Scientist: The target is a type III secretion protein from Alcaligenaceae: MEDWDSLSAQWLCRRARLLALNGHVSRGLVYQLVAHHMQPVDIGVLHGLAELFAMAGDGTRALTVTNKMEALGVPASDLALLRIDAHLALGQFDTATELLARYDRGPEANA

The starting binder is an antibody Fv: VH: QVQLVQSGAEVKKPGASVKVSCKAFGYTNTEYVIHWVRQAPGQGLEWVGWIMMLVDLSNYAQKFQGRVTMTRDTSISTAYMELSRLRSDDTAVYYCARSDLIEDDLYIWGQGTMVTVSS VL: DIQMTQSPSSVSASVGDRVTIACRASESLKRNLNWYQQRPGKAPQLLIYAATLLQSGVPSRFSGSGSGTDFTLTINSLQPEDFATYYCQQFKSISRTFGGGTKLEIK

Co-folded model of the target and the binder:
Amino acid sequence: MEDWDSLSAQWLCRRARLLALNGHVSRGLVYQLVAHHMQPVDIGVLHGLAELFAMAGDGTRALTVTNKMEALGVPASDLALLRIDAHLALGQFDTATELLARYDRGPEANA
Amino acid sequence: QVQLVQSGAEVKKPGASVKVSCKAFGYTNTEYVIHWVRQAPGQGLEWVGWIMMLVDLSNYAQKFQGRVTMTRDTSISTAYMELSRLRSDDTAVYYCARSDLIEDDLYIWGQGTMVTVSS
Amino acid sequence: DIQMTQSPSSVSASVGDRVTIACRASESLKRNLNWYQQRPGKAPQLLIYAATLLQSGVPSRFSGSGSGTDFTLTINSLQPEDFATYYCQQFKSISRTFGGGTKLEIK
Repeated sequence: MEDWDSLSAQWLCRRARLLALNGHVSRGLVYQLVAHHMQPVDIGVLHGLAELFAMAGDGTRALTVTNKMEALGVPASDLALLRIDAHLALGQFDTATELLARYDRGPEANA
Repeated sequence: QVQLVQSGAEVKKPGASVKVSCKAFGYTNTEYVIHWVRQAPGQGLEWVGWIMMLVDLSNYAQKFQGRVTMTRDTSISTAYMELSRLRSDDTAVYYCARSDLIEDDLYIWGQGTMVTVSS
Repeated sequence: DIQMTQSPSSVSASVGDRVTIACRASESLKRNLNWYQQRPGKAPQLLIYAATLLQSGVPSRFSGSGSGTDFTLTINSLQPEDFATYYCQQFKSISRTFGGGTKLEIK
């Protein structure tokens, strides 16, 4: 049985994504921040938060969220795309290009 | 550095209301939550409620429903807690505390406001 | 509201001792639990976030463990400045209830 706070957070994240896809990133970010407050350590909620910060041009906060996700046990490989987007938002193109090259090779290619 | 500064001590009679303020100083935005927590003399911490600064959304502990109202004025980075129909067991230090919406290491507490309810 | 029970209500220990404080929730929190320290006459301070994550600036002698309903705060090699009351707090629900506290007396 899921609790009401978790169901509310999932609903808010869905609304945030819809707003962002329709070009309303700042409004979407408000929904995502509310969802995060309801479920502060939920990885799915944090993922959406990092995406929305990057889309809003706030690469610094996007990176902060990915660092929190990593501290909570998310593998760096699962954070690569979020970090690429964050570095692009910051204008750090050399870093983003290096991460993209690593991501395109994948874990199997690097073995 | 972000600091939370609360209004001064209050002495009230039973049946009155009290409004405590909590002003945030430093590099503040609206992406945080202000919690109100009280502590009666010699007692533990009791969560009263929270108010989100980004949007006008709040939640109160069931014990305080109908007696507490939390408001905010984002133009001066200030949160308010008003407690009505005071009784002697409302005597406590009332703290505000900032919950960081993004960074774990920015959880900051105000200095506390003593509210004394006596006849 | 989720009920939070701390034990013991007080504990006496000597400098250098290992102290363990327990917190039990009325329902599963997963890892949605924080630990706070409150020194006499001071506002509380966050020690541990999400059951196990040590806050920046908190000494490594502090550690948190547990998930679900049973959580533990451990202080290794107790220091004089650790004389304080310790509170757990759940954040699984939007109402953020505290435990009753554990007073740690050094001696």

Where does it sit?

Colleague: On a mostly helical surface. I number each chain sequentially, with HC for the heavy chain and LC for the light. HC V33, W50, M52 and L101 surround target H37. HC I102 rests on target F53, R61 and T64, while HC E31 and D104 form salt bridges with target R61 and K68, respectively. LC F91 covers the target loop at P40 and V41, and LC Y49 meets target V41 and K68. All structures and binding changes here are computed predictions, not measurements.

Scientist: Give me a call on LC R31->Y: keep, cut, or indifferent?

Colleague: Indifferent; predicted binding is flat, so the start remains our working design. In CDR-L1, arginine grazes target V41 and L72, whereas tyrosine lies against A71. The pose shifts, and LC K92 picks up target V41 while LC F91 loses P40 and V41. The gains and losses may cancel.

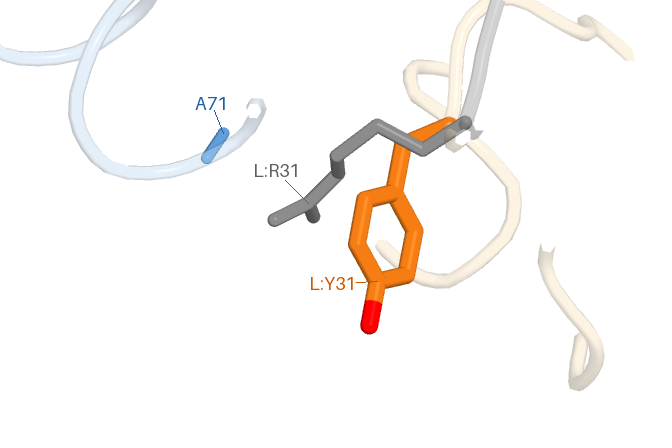
LC R31->Y near target A71, with the old binder laid onto the new pose, the old side chain gray, the new one orange and the target blue. In every panel, a dashed line is a polar contact in that particular model; the discussion ignores those that don't recur across predictions.

Scientist: Would ordering HC W50->M, HC I102->L and LC L53->K give me a better binder?

Colleague: No, a worse one is predicted. The swaps replace the ring against target H37, the isoleucine on F53, R61 and T64, and a leucine skimming A71 and L72. The variant cannot be placed reliably, so the cause is unclear.

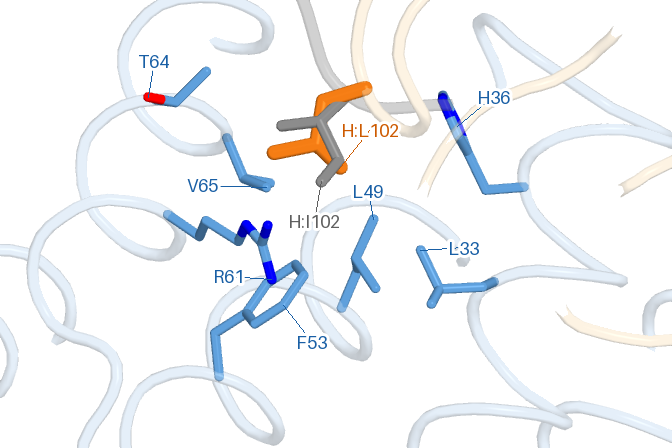
HC I102->L near target F53, R61 and T64.

Scientist: True or false: HC D104->P changes binding very little.

Colleague: False; predicted binding improves, and this becomes the working design. This CDR-H3 position gives up its salt bridge to target K68, and proline makes no lasting contact, so those contacts don't explain the gain. Proline restricts the backbone and might favor a useful loop shape.

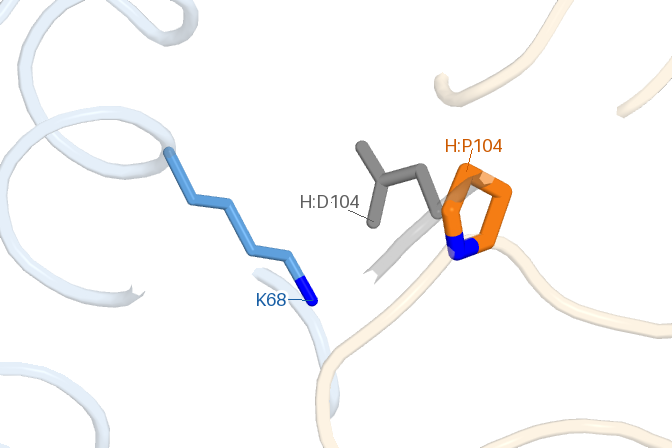
HC D104->P near target K68.

Scientist: Keep or cut HC D56->E with LC Y49->V and L53->F?

Colleague: Cut; modelled binding is far worse, with no trustworthy pose. Beforehand, framework residue LC Y49 touches target V41 and hydrogen-bonds to K68, LC L53 touches L72, and HC D56 has no regular partner. Valine cannot supply tyrosine's hydroxyl, but I can't single out one swap.

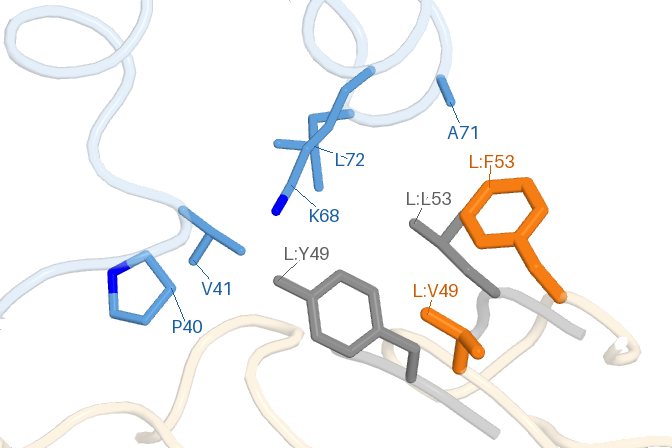
LC L53->F and Y49->V near target V41, K68 and L72.

Scientist: Would HC M52->I give me a better binder?

Colleague: No, it is expected to be worse. In CDR-H2, methionine touches target V34, while isoleucine reaches both V34 and H37. The added contact doesn't explain a loss; perhaps flexible methionine fits more comfortably than a branched side chain.

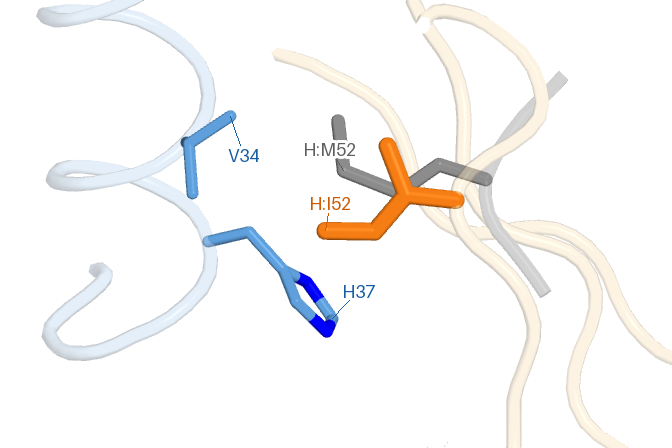
HC M52->I beside target V34 and H37.

Scientist: True or false: LC N32->W makes little difference.

Colleague: False; predicted binding deteriorates sharply. The CDR-L1 asparagine only brushes target V41. Tryptophan presses against V41 and L72, but LC F91 loses target P40, suggesting that the bulky ring disturbs neighboring packing.

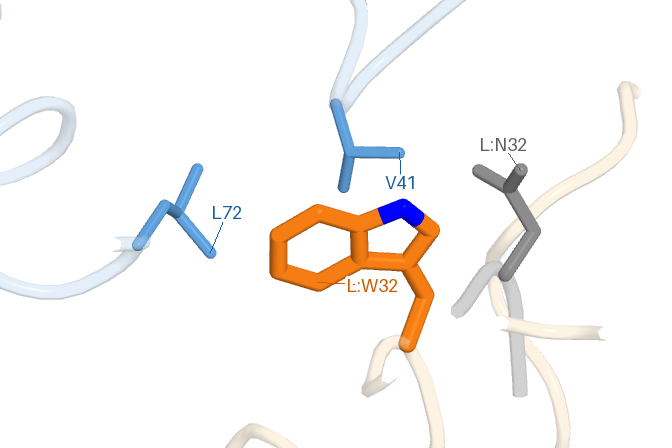
LC N32->W beside target V41 and L72.

Scientist: Your call on HC V33->S, HC D56->P and LC F91->Y?

Colleague: Cut; computed binding worsens. Serine retains little of valine's contact with target H37. HC position 56 still has no steady partner, and tyrosine covers target P40 and V41 as phenylalanine does. Looser packing at H37 could contribute, but this round doesn't isolate it.

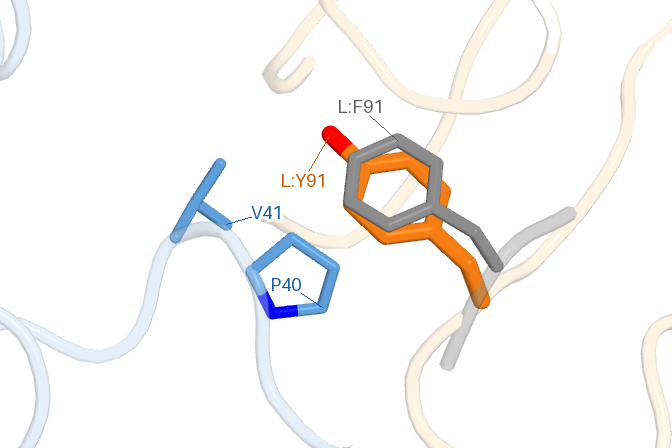
LC F91->Y beside target P40 and V41.

Scientist: Would ordering HC E31->N, V33->Q and I102->W improve on what I have?

Colleague: No, the prediction is a far worse binder. This removes the charge paired with target R61, puts a longer polar residue by H37, and adds bulk by F53 and T64. Crowding is plausible, but there is no dependable pose to check.

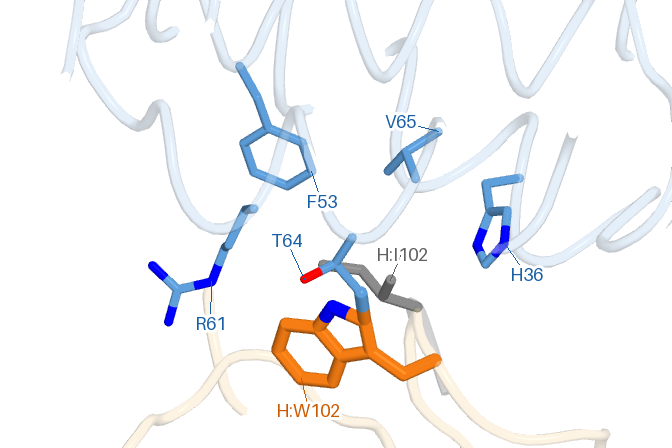
HC I102->W near target F53, R61 and T64.

Scientist: True or false: HC L106->K changes binding very little.

Colleague: True, as predicted here. Neither side chain at this CDR-H3 position holds a target contact, which fits the flat result. The working design stays as it is.

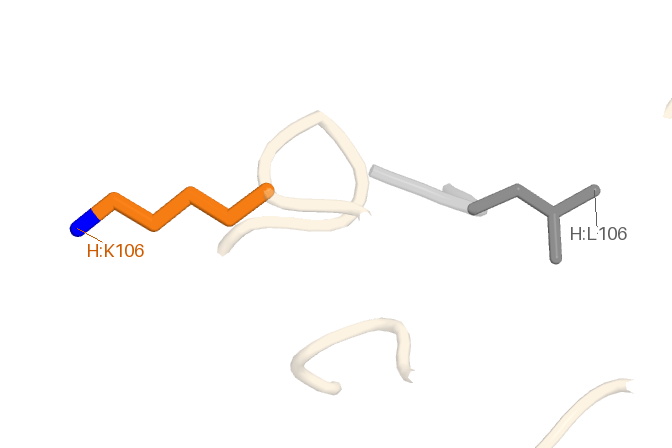
HC L106->K, with the old binder laid onto the new pose.

Scientist: Keep or cut HC N29->P, HC L57->I and LC Y49->S?

Colleague: Cut; predicted binding worsens. Proline drops a faint contact with target R61, isoleucine settles against V34, and serine loses tyrosine's hold on V41 and K68. The pose shifts and gains some contacts, but LC R31 loses the backbone hydrogen bond to target L72 that it makes in the working design, and LC F91 leaves P40. Those light-chain losses may outweigh the gains.

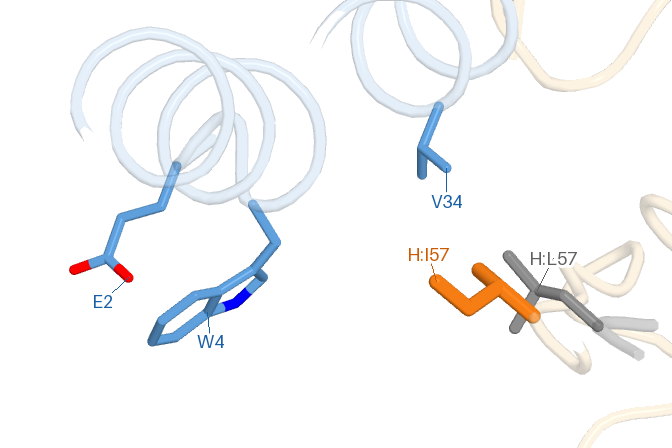
HC L57->I near target E2, W4 and V34.

Scientist: Would HC V33->L, L54->W and S58->M give me a better binder?

Colleague: No, an equivalent one by prediction, so none carries forward. Leucine maintains contact with target H37. Tryptophan covers target L33, V34 and H37 instead of V30 and L33, and HC position 58 stays unengaged. This helix face seems to tolerate extra bulk without rewarding it.

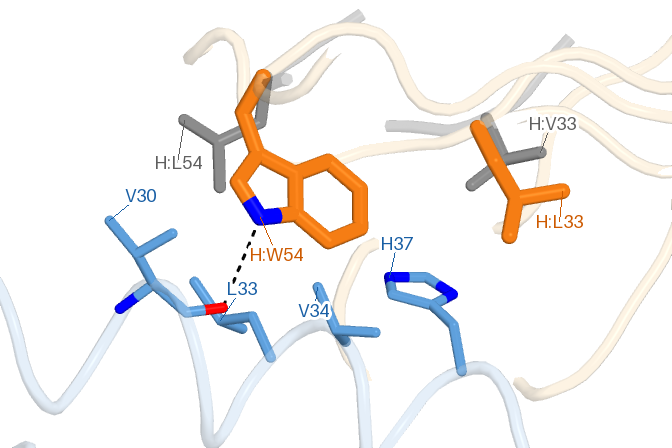
HC L54->W and V33->L beside target V30, L33, V34 and H37.

Scientist: True or false: HC I102->V with LC R31->Y and I94->T leaves binding much the same.

Colleague: False; modelled binding deteriorates. The shorter valine keeps target T64 but loses F53, R61 and a backbone hydrogen bond with K68. Tyrosine loses arginine's contacts with target L72. Threonine hydrogen-bonds to target D5 but gives up M38. The new bonds, and some extra heavy-chain packing, apparently don't compensate.

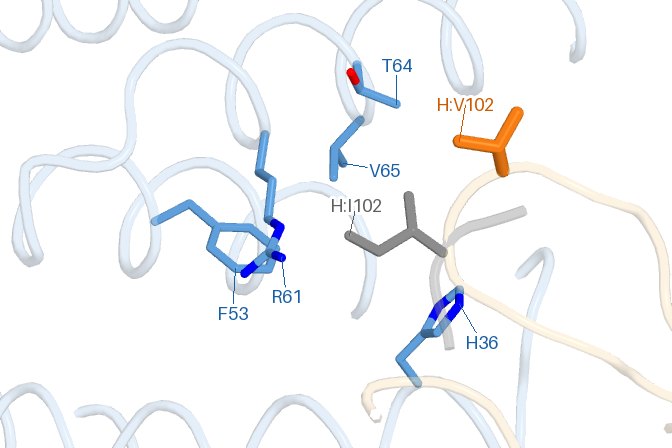
HC I102->V near target F53, R61 and T64.

Scientist: Your call on HC E31->Y, D56->N and L57->F?

Colleague: Indifferent; predicted binding is flat, and the working design stands. In CDR-H1, tyrosine trades the salt bridge for packing against target F53 and R61, plus a backbone hydrogen bond with H37. Phenylalanine rests on target V34, and asparagine finds no partner. Packing may substitute for the charge pair.

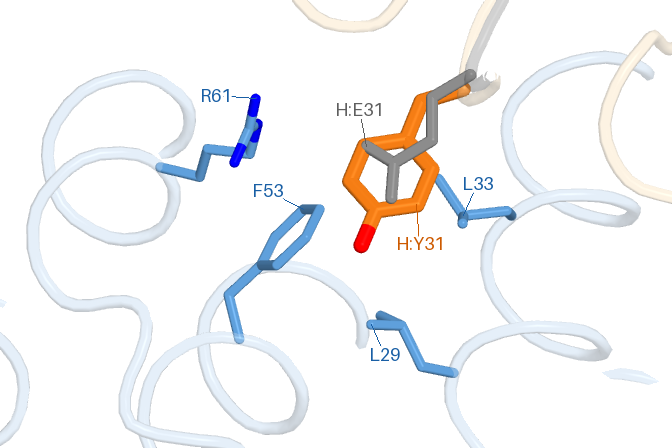
HC E31->Y near target L33, F53 and R61.

Scientist: Would ordering HC E31->K, HC L101->Y and LC K92->M get me a better binder?

Colleague: No, a worse one is expected. The new lysine puts a positive charge near target R61. Tyrosine engages target F53 and R61, abandoning leucine's contact with L33 and backbone hydrogen bond with H36. Methionine gains a backbone bond with target Q39. Repulsion and the lost H36 bond are both plausible causes.

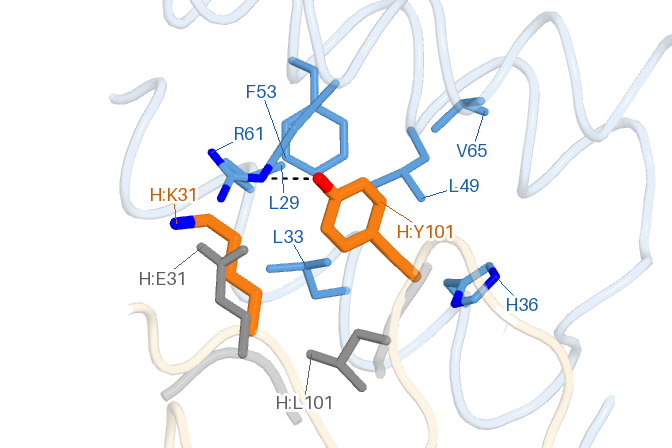
HC L101->Y and E31->K near target L33, H36, F53 and R61.

Scientist: True or false: HC L57->F with LC N32->I and Y49->D changes binding very little.

Colleague: True in the prediction, so these aren't retained. Phenylalanine spreads over target W4, V34 and M38, and isoleucine reaches V41 and L72, where the old residues make only glancing contact. Aspartate loses tyrosine's contacts with target V41 and K68. The pose shifts, also costing contacts with target V30, P40 and L72, so the effects may balance.

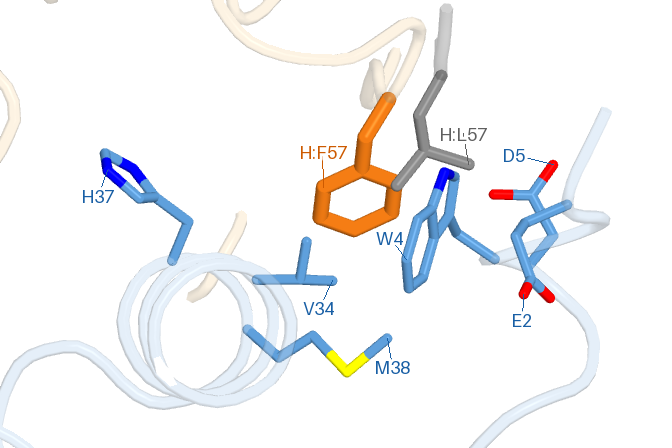
HC L57->F near target W4, V34 and M38.

Scientist: Keep or cut HC V33->S with LC A51->I and R96->Y?

Colleague: Keep; predicted binding improves, and all three join the working design. Serine replaces valine's packing with a hydrogen bond to target H37, whose ring can donate or accept one. LC position 51 stays out of steady contact, and tyrosine drops arginine's light touch on target H37 and P40. The bond may help, but the same serine lacks it in the earlier combination, so context seems to matter.

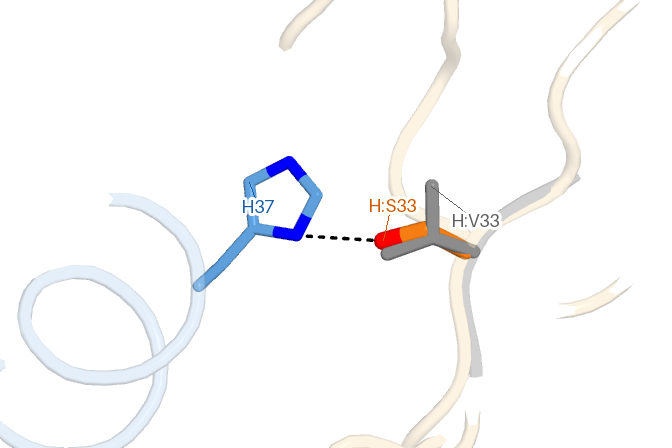
HC V33->S beside target H37.

Scientist: Would HC I102->V, HC L106->K and LC T52->N give me a better binder?

Colleague: Yes, a better one is predicted, and all three stay. In the current working design, HC I102 merely grazes target T64. Valine sits against F53 and R61 and makes a backbone hydrogen bond with H36. The other two positions have no stable contact before or after. HC L101 gains target H37, HC E103 gains T64, and HC D105 forms a salt bridge with K68, though LC S93 loses a hydrogen bond to D5. CDR-H3 appears to reseat, but valine also features in a losing round, so I can't credit it alone.

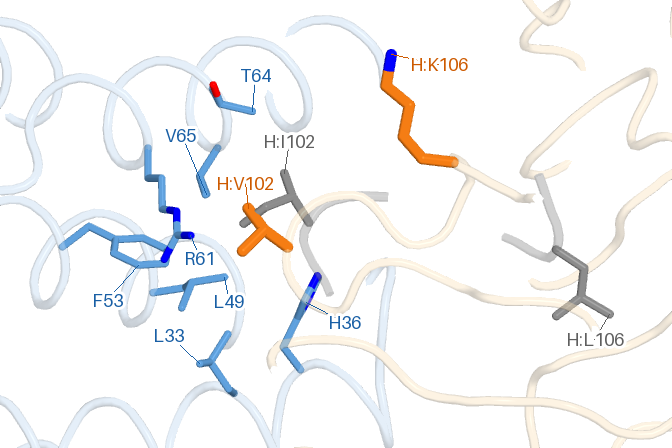
HC I102->V and L106->K, shown with target H36, F53, R61 and T64.

Scientist: Which design is best overall?

Colleague: That one, carrying HC V33->S, I102->V, D104->P and L106->K with LC A51->I, T52->N and R96->Y. Its interface is confidently modelled, and its predicted binding is far better than the start's.

Its sequence is: VH: QVQLVQSGAEVKKPGASVKVSCKAFGYTNTEYSIHWVRQAPGQGLEWVGWIMMLVDLSNYAQKFQGRVTMTRDTSISTAYMELSRLRSDDTAVYYCARSDLVEPDKYIWGQGTMVTVSS VL: DIQMTQSPSSVSASVGDRVTIACRASESLKRNLNWYQQRPGKAPQLLIYAINLLQSGVPSRFSGSGSGTDFTLTINSLQPEDFATYYCQQFKSISYTFGGGTKLEIK

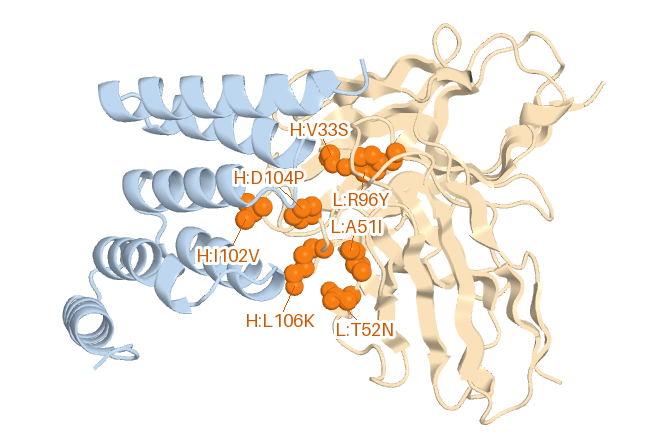
The whole final complex, with the target pale blue, the binder pale orange and side chains that differ from the start as orange spheres.

Scientist: What does this target want from a binder?

Colleague: The predictions favor hydrophobic side chains at HC 50, 52, 54 and 101 along the target helix from V30 to H37, with methionine preferred to isoleucine at HC 52. A small hydroxyl at HC 33 can bond to H37 in a suitable setting. They also favor a CDR-H3 with proline at 104, backbone bonds to target H36, and a compact aliphatic residue at 102 against target F53 and R61. Acidic HC E31 and D105 complement target R61 and K68, although tyrosine at HC 31 is tolerated in one combination.

On the light chain, the favored design puts aromatic LC F91 and Y49 on the target's P40–V41 loop, LC R31 on L72, and hydrophobic LC I94 by D5 and M38.

The predictions argue against tryptophan at LC 32 and, less certainly because the swaps come in groups, against positive charge at HC 31 or a large ring at HC 102. Extra contacts alone don't ensure better predicted binding, so judge each swap by what its neighbors gain or lose too.